# Reshaping a nanobody against a bacterial isoaspartate methyltransferase

The target is a Microbacterium protein annotated as a protein-L-isoaspartate carboxylmethyltransferase, or possibly one domain of it. The binding site spans several beta strands and their neighbouring loops.

Target sequence: MPMPYRSSALLEAWLAEFTTDHALGGLVRVIPQDGTLGEDTGLIVFPLGGGTTSVYIEPVAVGDFRWRIHFEPREQEAVMSSAQVHAMAAELEMSAALCDFIEAKSAEHIAATKTA

Starting nanobody (VHH): QVQLQESGGGLVQAGGSLRLSCAASERSPSIRAMGWFRQGPGKEREFAAAIRLRNGYTYYADSVKGRFTISRDNDKNTVYLQMNSLKPDDTAVYYCAASKRILFLAEGGDEDVAYWGQGTQVTVSS

The predicted pose of the binder on its target:
Amino acid sequence: MPMPYRSSALLEAWLAEFTTDHALGGLVRVIPQDGTLGEDTGLIVFPLGGGTTSVYIEPVAVGDFRWRIHFEPREQEAVMSSAQVHAMAAELEMSAALCDFIEAKSAEHIAATKTA
Amino acid sequence: QVQLQESGGGLVQAGGSLRLSCAASERSPSIRAMGWFRQGPGKEREFAAAIRLRNGYTYYADSVKGRFTISRDNDKNTVYLQMNSLKPDDTAVYYCAASKRILFLAEGGDEDVAYWGQGTQVTVSS
């Protein structure tokens, strides 16, 4: 039996709920991907440092409530003012808070799917 | 250094099918995604399809969704593009691309492509 998938539509709903209590800095997007089992799936993208670092958030594995924040490699050295670094620290804190929120929602979703 | 070699291009009538292959010269753990871009006559090069190598998730441009299927064989370092229901507007040079970043391919631009193939011509006749 395939494990429950978190679709892009579900992730967009969770992001909307998160933004009720948090202002998201920069552009946070859910990008739909076509999974290997034909299910809709979402990838959360969060640009960091004015787009100098690309960050995405996805589950550890299909059906796992744990999510991980992935920092993609840079092509070039990032050179930032202290003000830019302060802004990036706030973005980092928000990414961790979002990941925590999505993990809680995932655990709830997976538990509800198993009992149904 | 990764080199990409396309094959499978050619001439086909509208409504027909072709299968493109792109073989990478070596395994590289830094490559996260592979896919295809295409450039039609007088047009800018545009994204067509991509696949994440780790998990097989795919992404398609709207113009090809439902007609093209990208797949992979990680043991052969090869990705495939099955093109069905071909139209004259699909006429283009098809370029294999490999990227070290999955985010760039999901956004549809070519700026983070690390390696390009030389291209293979696909011509769809009426």

Numbering runs sequentially along each chain, with no antibody scheme. At the start, the binder's CDR2 meets target Glu58 and the loop from Gln33 to Gly35, while CDR3 contacts target Arg29, Ile31, Val45, Ser54, Tyr56 and Glu72.

Each mutant is compared with its parent, the best design at that point. All structures and outcomes here come from computation, not from an assay.

## R52N, Y57R and L103W

For this mutant, binding is predicted to deteriorate. In the parent, binder Arg52 forms a salt bridge with target Glu58, Tyr57 rests against target Gln33 and Gly35, and Leu103 against target Val45. The mutant cannot be placed reliably on the target, and any of the three mutations could be responsible.

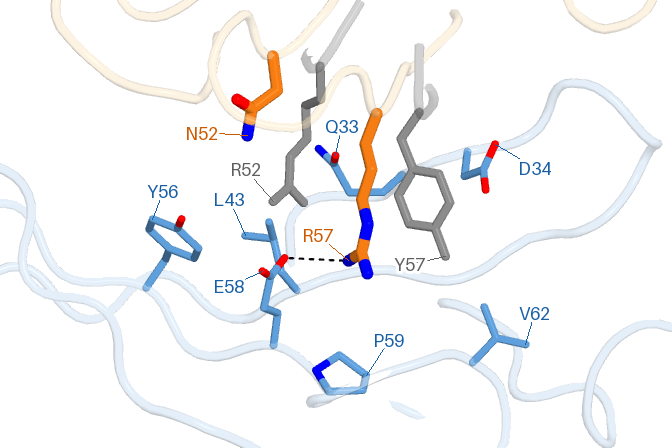
Y57R and R52N near target Gln33, Asp34 and Glu58, with old side chains in gray, new ones in orange and target residues in blue. In every panel, a dashed line is a polar contact in that particular model; a bond that most other predictions lack is treated as absent in the text.

## I102P

The predicted effect of I102P is reduced target engagement. Binder Ile102 lies against target Tyr56 and hydrogen bonds through its backbone to target Glu72. Proline lacks an amide hydrogen and restricts the backbone, so it may disrupt that arrangement, though there is no dependable model to confirm it.

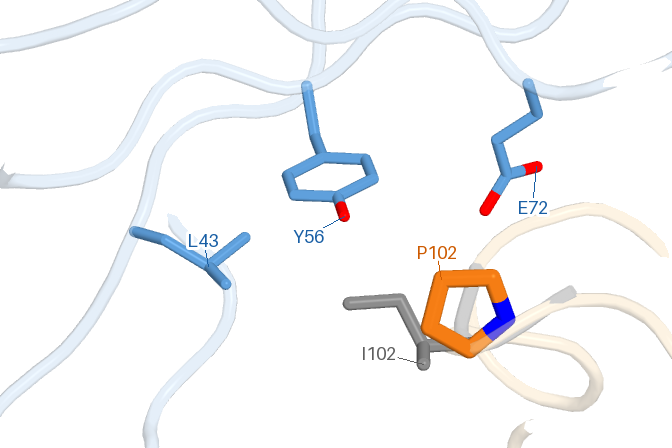
I102P beside target Leu43, Tyr56 and Glu72.

## R54S and E111Y

In this mutant, predicted recognition is about equal to the parent's. Neither binder position holds a steady target contact before or after. Binder Leu103 gains a backbone hydrogen bond to target Glu72 without evident benefit, and the starting design remains the parent.

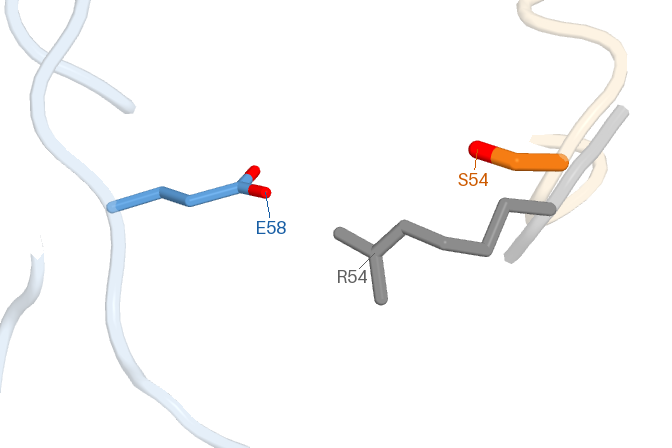
R54S shown with target Glu58.

## R101I and E107M

Here binding is predicted to improve greatly, and the mutant becomes the parent. Binder Arg101 hydrogen bonds to target Ser54, whereas Ile101 lies against target Glu72 and Pro73. Binder Glu107 forms a salt bridge with target Arg29, which Met107 simply rests against. Two hydrogen bonds also appear, from binder Arg32 to target Tyr56 and from the binder's Leu103 backbone to target Glu72.

Nonpolar packing may suit this surface better than charges that are costly to desolvate, but neither mutation can be credited alone.

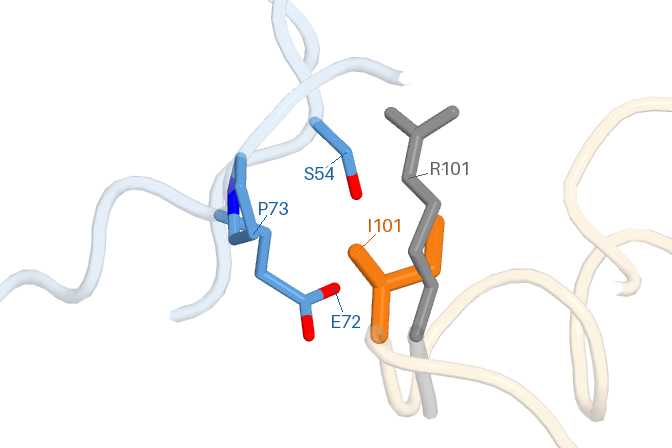
R101I among target Ser54, Glu72 and Pro73.

## F104K

Modelled engagement improves with F104K, which is carried forward. Binder Phe104 has no consistent partner, and Lys104 only grazes target Gly51 and Ser54. Elsewhere in the binder, Arg52 gains a hydrogen bond to target Gln33 and Met107 reaches target Ile31, while Lys100 loses a salt bridge to target Glu75. Lysine plausibly suits an exposed position near acidic target residues, though its own contacts explain little.

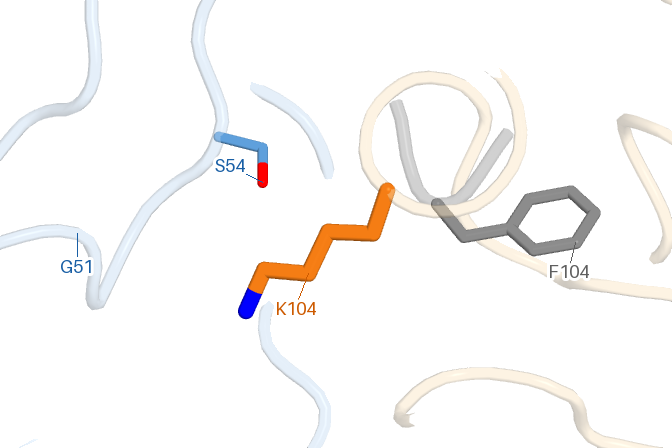
F104K next to target Gly51 and Ser54.

## Y57H and L103K

Predicted recognition is far poorer than in the parent, and no trustworthy complex emerges. In the parent, binder Tyr57 covers target Gln33, Gly35 and Thr36, and Leu103 sits against target Val45, Ser54, Val55 and Tyr56. A charge on that largely nonpolar patch is probably costly, although the smaller histidine may contribute too.

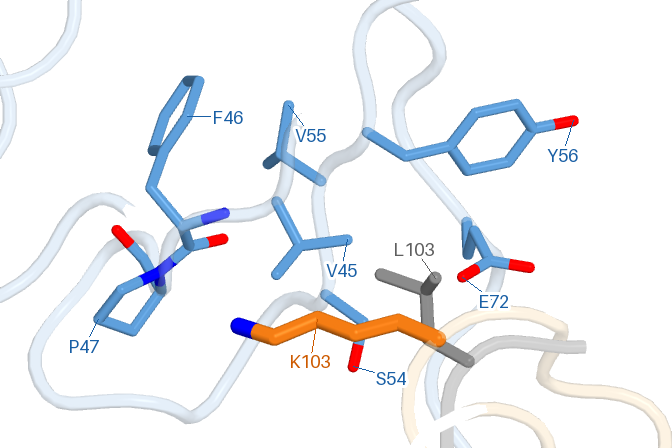
L103K with target Val45, Ser54, Val55 and Tyr56.

## S28N, L103I and D112G

For this mutant, binding is expected to improve, and all three mutations are kept. Binder Ile103 retains leucine's backbone bond and most of its packing, trading target Val55 for Glu72. Binder Asp112 lies against target Glu75, whereas Gly112 makes a backbone hydrogen bond to it, perhaps also relieving repulsion between the acids.

Binder position 28 has no steady contact either way, and Arg32 loses its links to target Tyr56 and Glu72. The gain belongs to the combination.

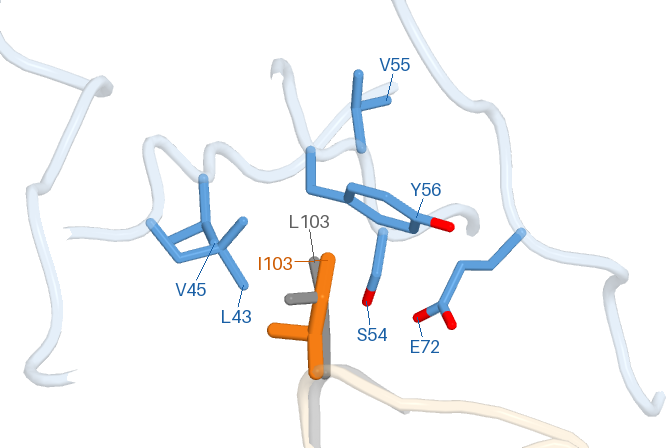
L103I among target Val45, Ser54, Tyr56 and Glu72.

## Y57T, I101L and I103F

The computed effect is a large drop in engagement. Binder Thr57 keeps target Gln33 and reaches Glu39, but gives up tyrosine's cover of Gly35 and Thr36. Binder Leu101 has the same partners as isoleucine. Binder Phe103 picks up target Pro47 and stops packing against Tyr56 and Glu72, suggesting that the ring fits this patch poorly.

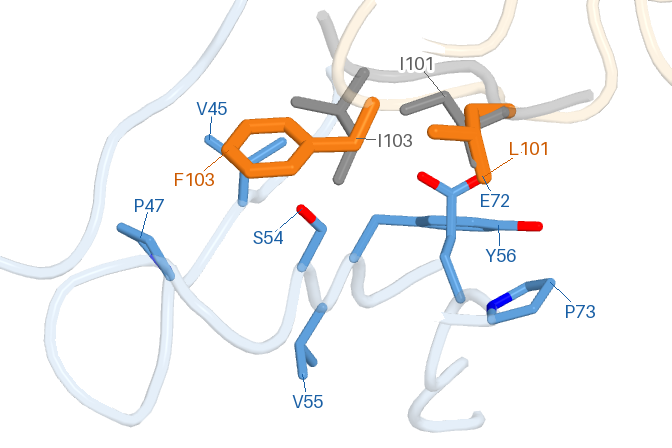
I103F and I101L with target Val45, Pro47, Tyr56, Glu72 and Pro73.

## Y59I and I101P

Recognition is predicted to be much poorer than the parent's. Binder Ile59 still touches target Gln33 but cannot make tyrosine's hydrogen bond to it. Binder Pro101 keeps target Glu72 and loses Pro73. Both loops thus surrender a contact, and new packing between binder Tyr57 and target Thr41 apparently does not compensate.

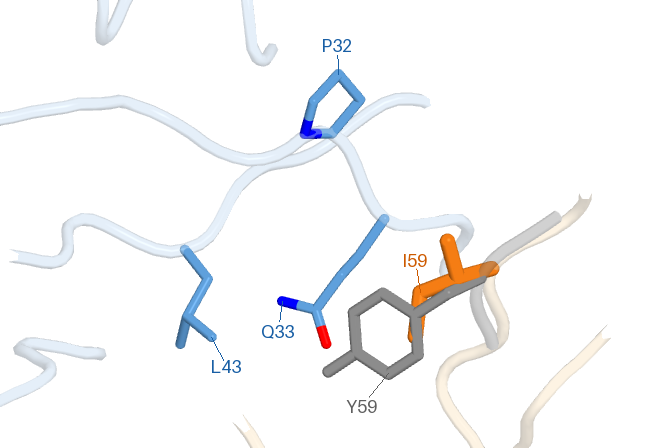
Y59I beside target Pro32, Gln33 and Leu43.

## T58N, I102H and I103K

Modelled binding deteriorates sharply, leaving no reliable structure to inspect. In the parent, binder Thr58 pairs backbone to backbone with target Asp34, while Ile102 and Ile103 both lie against target Tyr56 and bond to target Glu72. Making two neighbouring aliphatic residues polar probably undermines that packing, though T58N may share the blame.

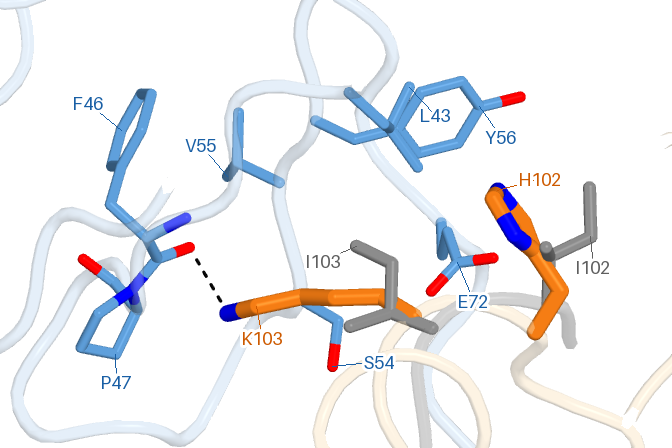
I103K and I102H near target Ser54, Tyr56 and Glu72.

## Y57E and I102L

Predicted engagement is reduced relative to the parent. Binder Glu57 hydrogen bonds to target Gln33 but loses Gly35 and Thr36, and brings a like charge close to target Glu58. Binder Leu102 keeps the backbone bond but leaves target Tyr56, and binder Ile101 and Ile103 stop packing against target Glu72. New contacts from binder Arg52 to target Tyr56, and from binder Tyr59 to target Ile31, seem insufficient to offset this.

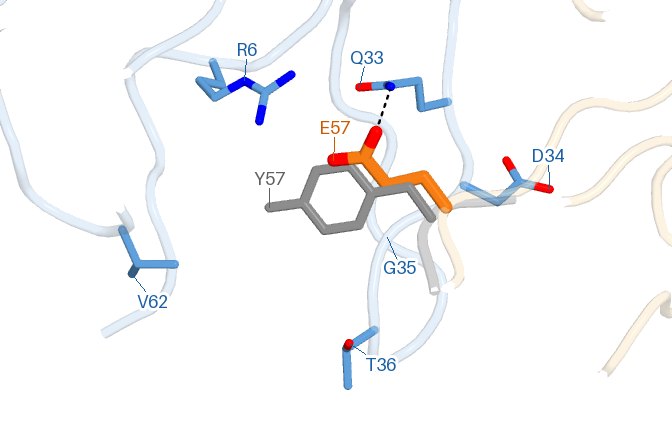
Y57E by the target loop from Gln33 to Thr36.

## I103F

With I103F alone, computed recognition is far poorer. The backbone bond to target Glu72 survives, but the side chain again exchanges packing against target Tyr56 and Glu72 for Pro47. This mutation is therefore enough for a large loss, which suggests that shape matters here as well as hydrophobicity.

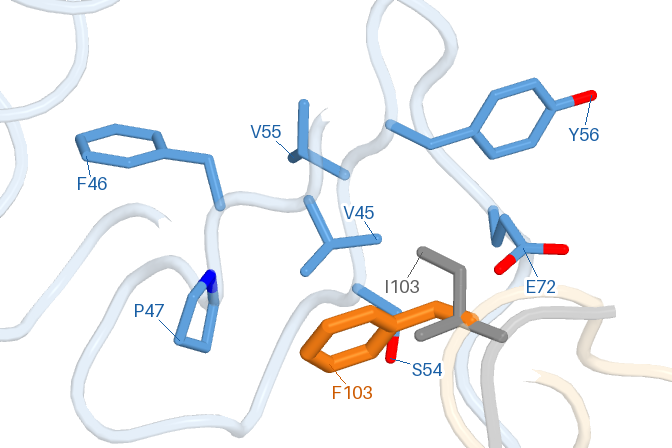
I103F among target Val45, Pro47, Ser54 and Tyr56.

## Y59E, K100M and M107K

For this mutant, binding is predicted to deteriorate greatly, and its placement is uncertain. In the parent, binder Tyr59 hydrogen bonds to target Gln33, Lys100 brushes target Pro73, and Met107 lies against target Ile31. Putting charges at two packing positions is a plausible cause, but the effects cannot be separated.

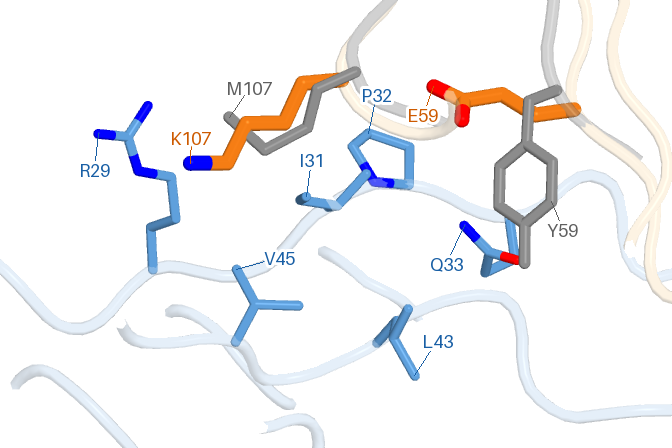
Y59E and M107K with target Arg29, Ile31 and Gln33.

## Y57Q

The modelled effect of Y57Q is weaker engagement. Binder Gln57 keeps target Gln33, reaches Leu37 and hydrogen bonds to Asp40, while binder Tyr60 gains contact with target Asp34. Target Gly35 and Thr36 lose their cover, however. A flat ring over this glycine-containing loop appears to be worth more than a flexible side chain's new hydrogen bond.

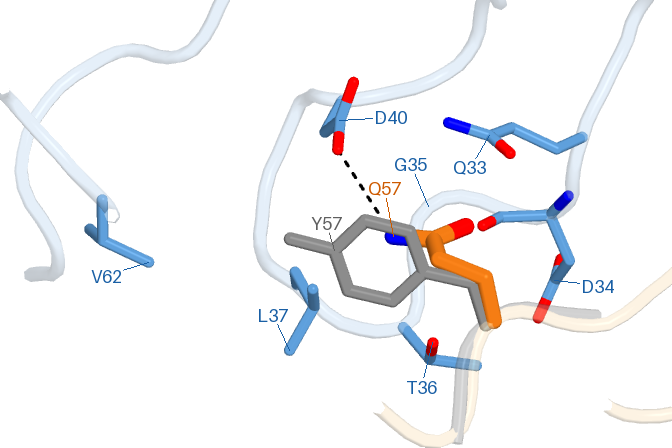
Y57Q near target Gln33, Gly35, Thr36, Leu37 and Asp40.

## R54S, S99D and I103L

Predicted recognition improves, and this mutant becomes the parent. Binder positions 54 and 99 make no steady target contact before or after. The restored Leu103 keeps target Val45, Ser54 and Tyr56 and the backbone bond to Glu72, though it no longer packs against that glutamate. Binder Arg32 regains its hydrogen bond to target Tyr56 and salt bridge to Glu72, and binder Lys100 settles against target Pro73.

Leucine and isoleucine have each entered an improved mutant alongside other mutations, so neither is shown to be superior.

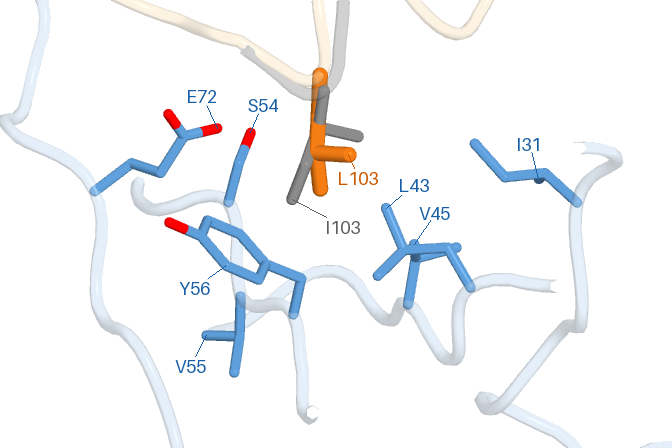
I103L with target Val45, Ser54, Tyr56 and Glu72.

## R52K, L103W and G112K

Binding is expected to deteriorate severely, and the complex cannot be modelled with confidence. In the parent, binder Arg52 links target Gln33 and Glu58, Leu103 sits on the strands, and Gly112 skims target Glu75. Lysine may not reproduce arginine's double role, and tryptophan may be too bulky, as the phenylalanine result would suggest. None of the three is tested alone.

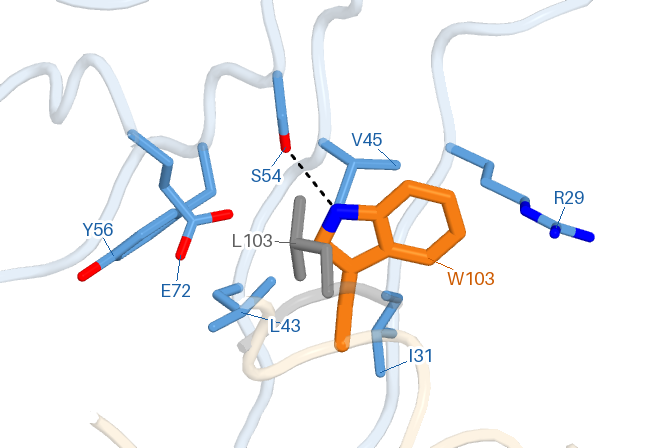
L103W among target Ile31, Leu43, Val45 and Tyr56.

## N55F and Y59N

Computed engagement falls far below the parent's. Binder Asn55 only grazes target Thr36, and Phe55 adds merely glancing contacts with target Glu58 and Val60. Binder Asn59 stays against target Gln33 without tyrosine's hydrogen bond.

Elsewhere the binder loses the bonds from Arg52 to target Gln33, Arg32 to target Glu72, and Lys100 to the target's Arg74 backbone. These losses seem to outweigh new packing of binder Leu103 against target Glu72 and a backbone bond from binder Ala106 to target Gln33.

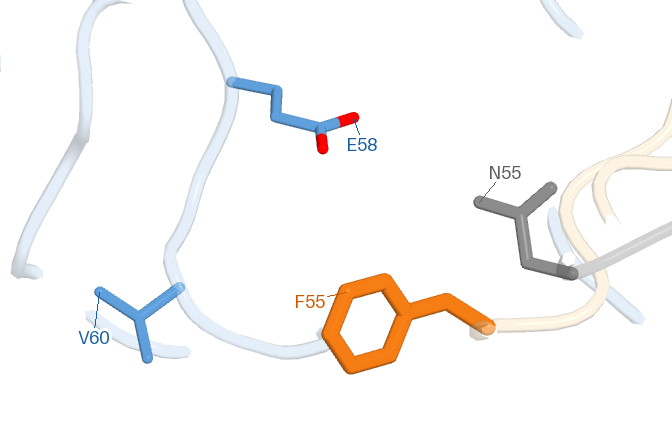
N55F beside target Glu58 and Val60.

## The final design and what this target wants

The best design is the R54S, S99D and I103L mutant. Relative to the start it carries S28N, R54S, S99D, R101I, F104K, E107M and D112G. It is predicted to bind far better, with a confidently modelled interface.

Final sequence: QVQLQESGGGLVQAGGSLRLSCAASERNPSIRAMGWFRQGPGKEREFAAAIRLSNGYTYYADSVKGRFTISRDNDKNTVYLQMNSLKPDDTAVYYCAADKIILKLAMGGDEGVAYWGQGTQVTVSS

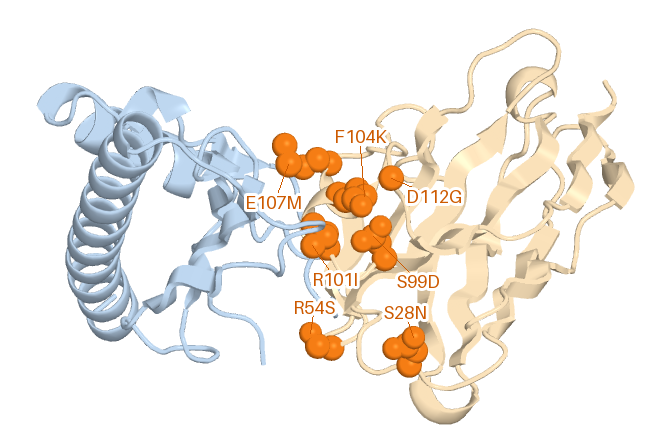
The whole final complex, with the target in pale blue, the binder in pale orange and side chains that differ from the start as orange spheres.

The predictions favor an aliphatic stretch in CDR3: Ile101 against target Glu72 and Pro73, Ile102 against target Tyr56 and Glu72, and leucine or isoleucine at 103 against target Val45, Ser54 and Tyr56. The backbone at binder 102 and 103 bonds to target Glu72, and binder Met107 extends the packing to target Ile31.

In CDR2 they favor tyrosine at 57, covering target Gln33, Gly35 and Thr36, and at 59, hydrogen bonding to target Gln33. Between them, the Thr58 backbone pairs with target Asp34.

Basic binder residues meet the surrounding acids in the final model: Arg32 with target Glu72, Arg52 with target Glu58, framework Lys65 with target Asp34, and Lys104 with target Glu75.

The clearest things to avoid in the binder, each predicted to hurt on its own, are phenylalanine at 103, proline at 102 and glutamine at 57. Lysine or tryptophan at 103, other replacements for Tyr57, and the loss of Arg52 or Tyr59 also look unfavorable, though that evidence comes only from combined mutations.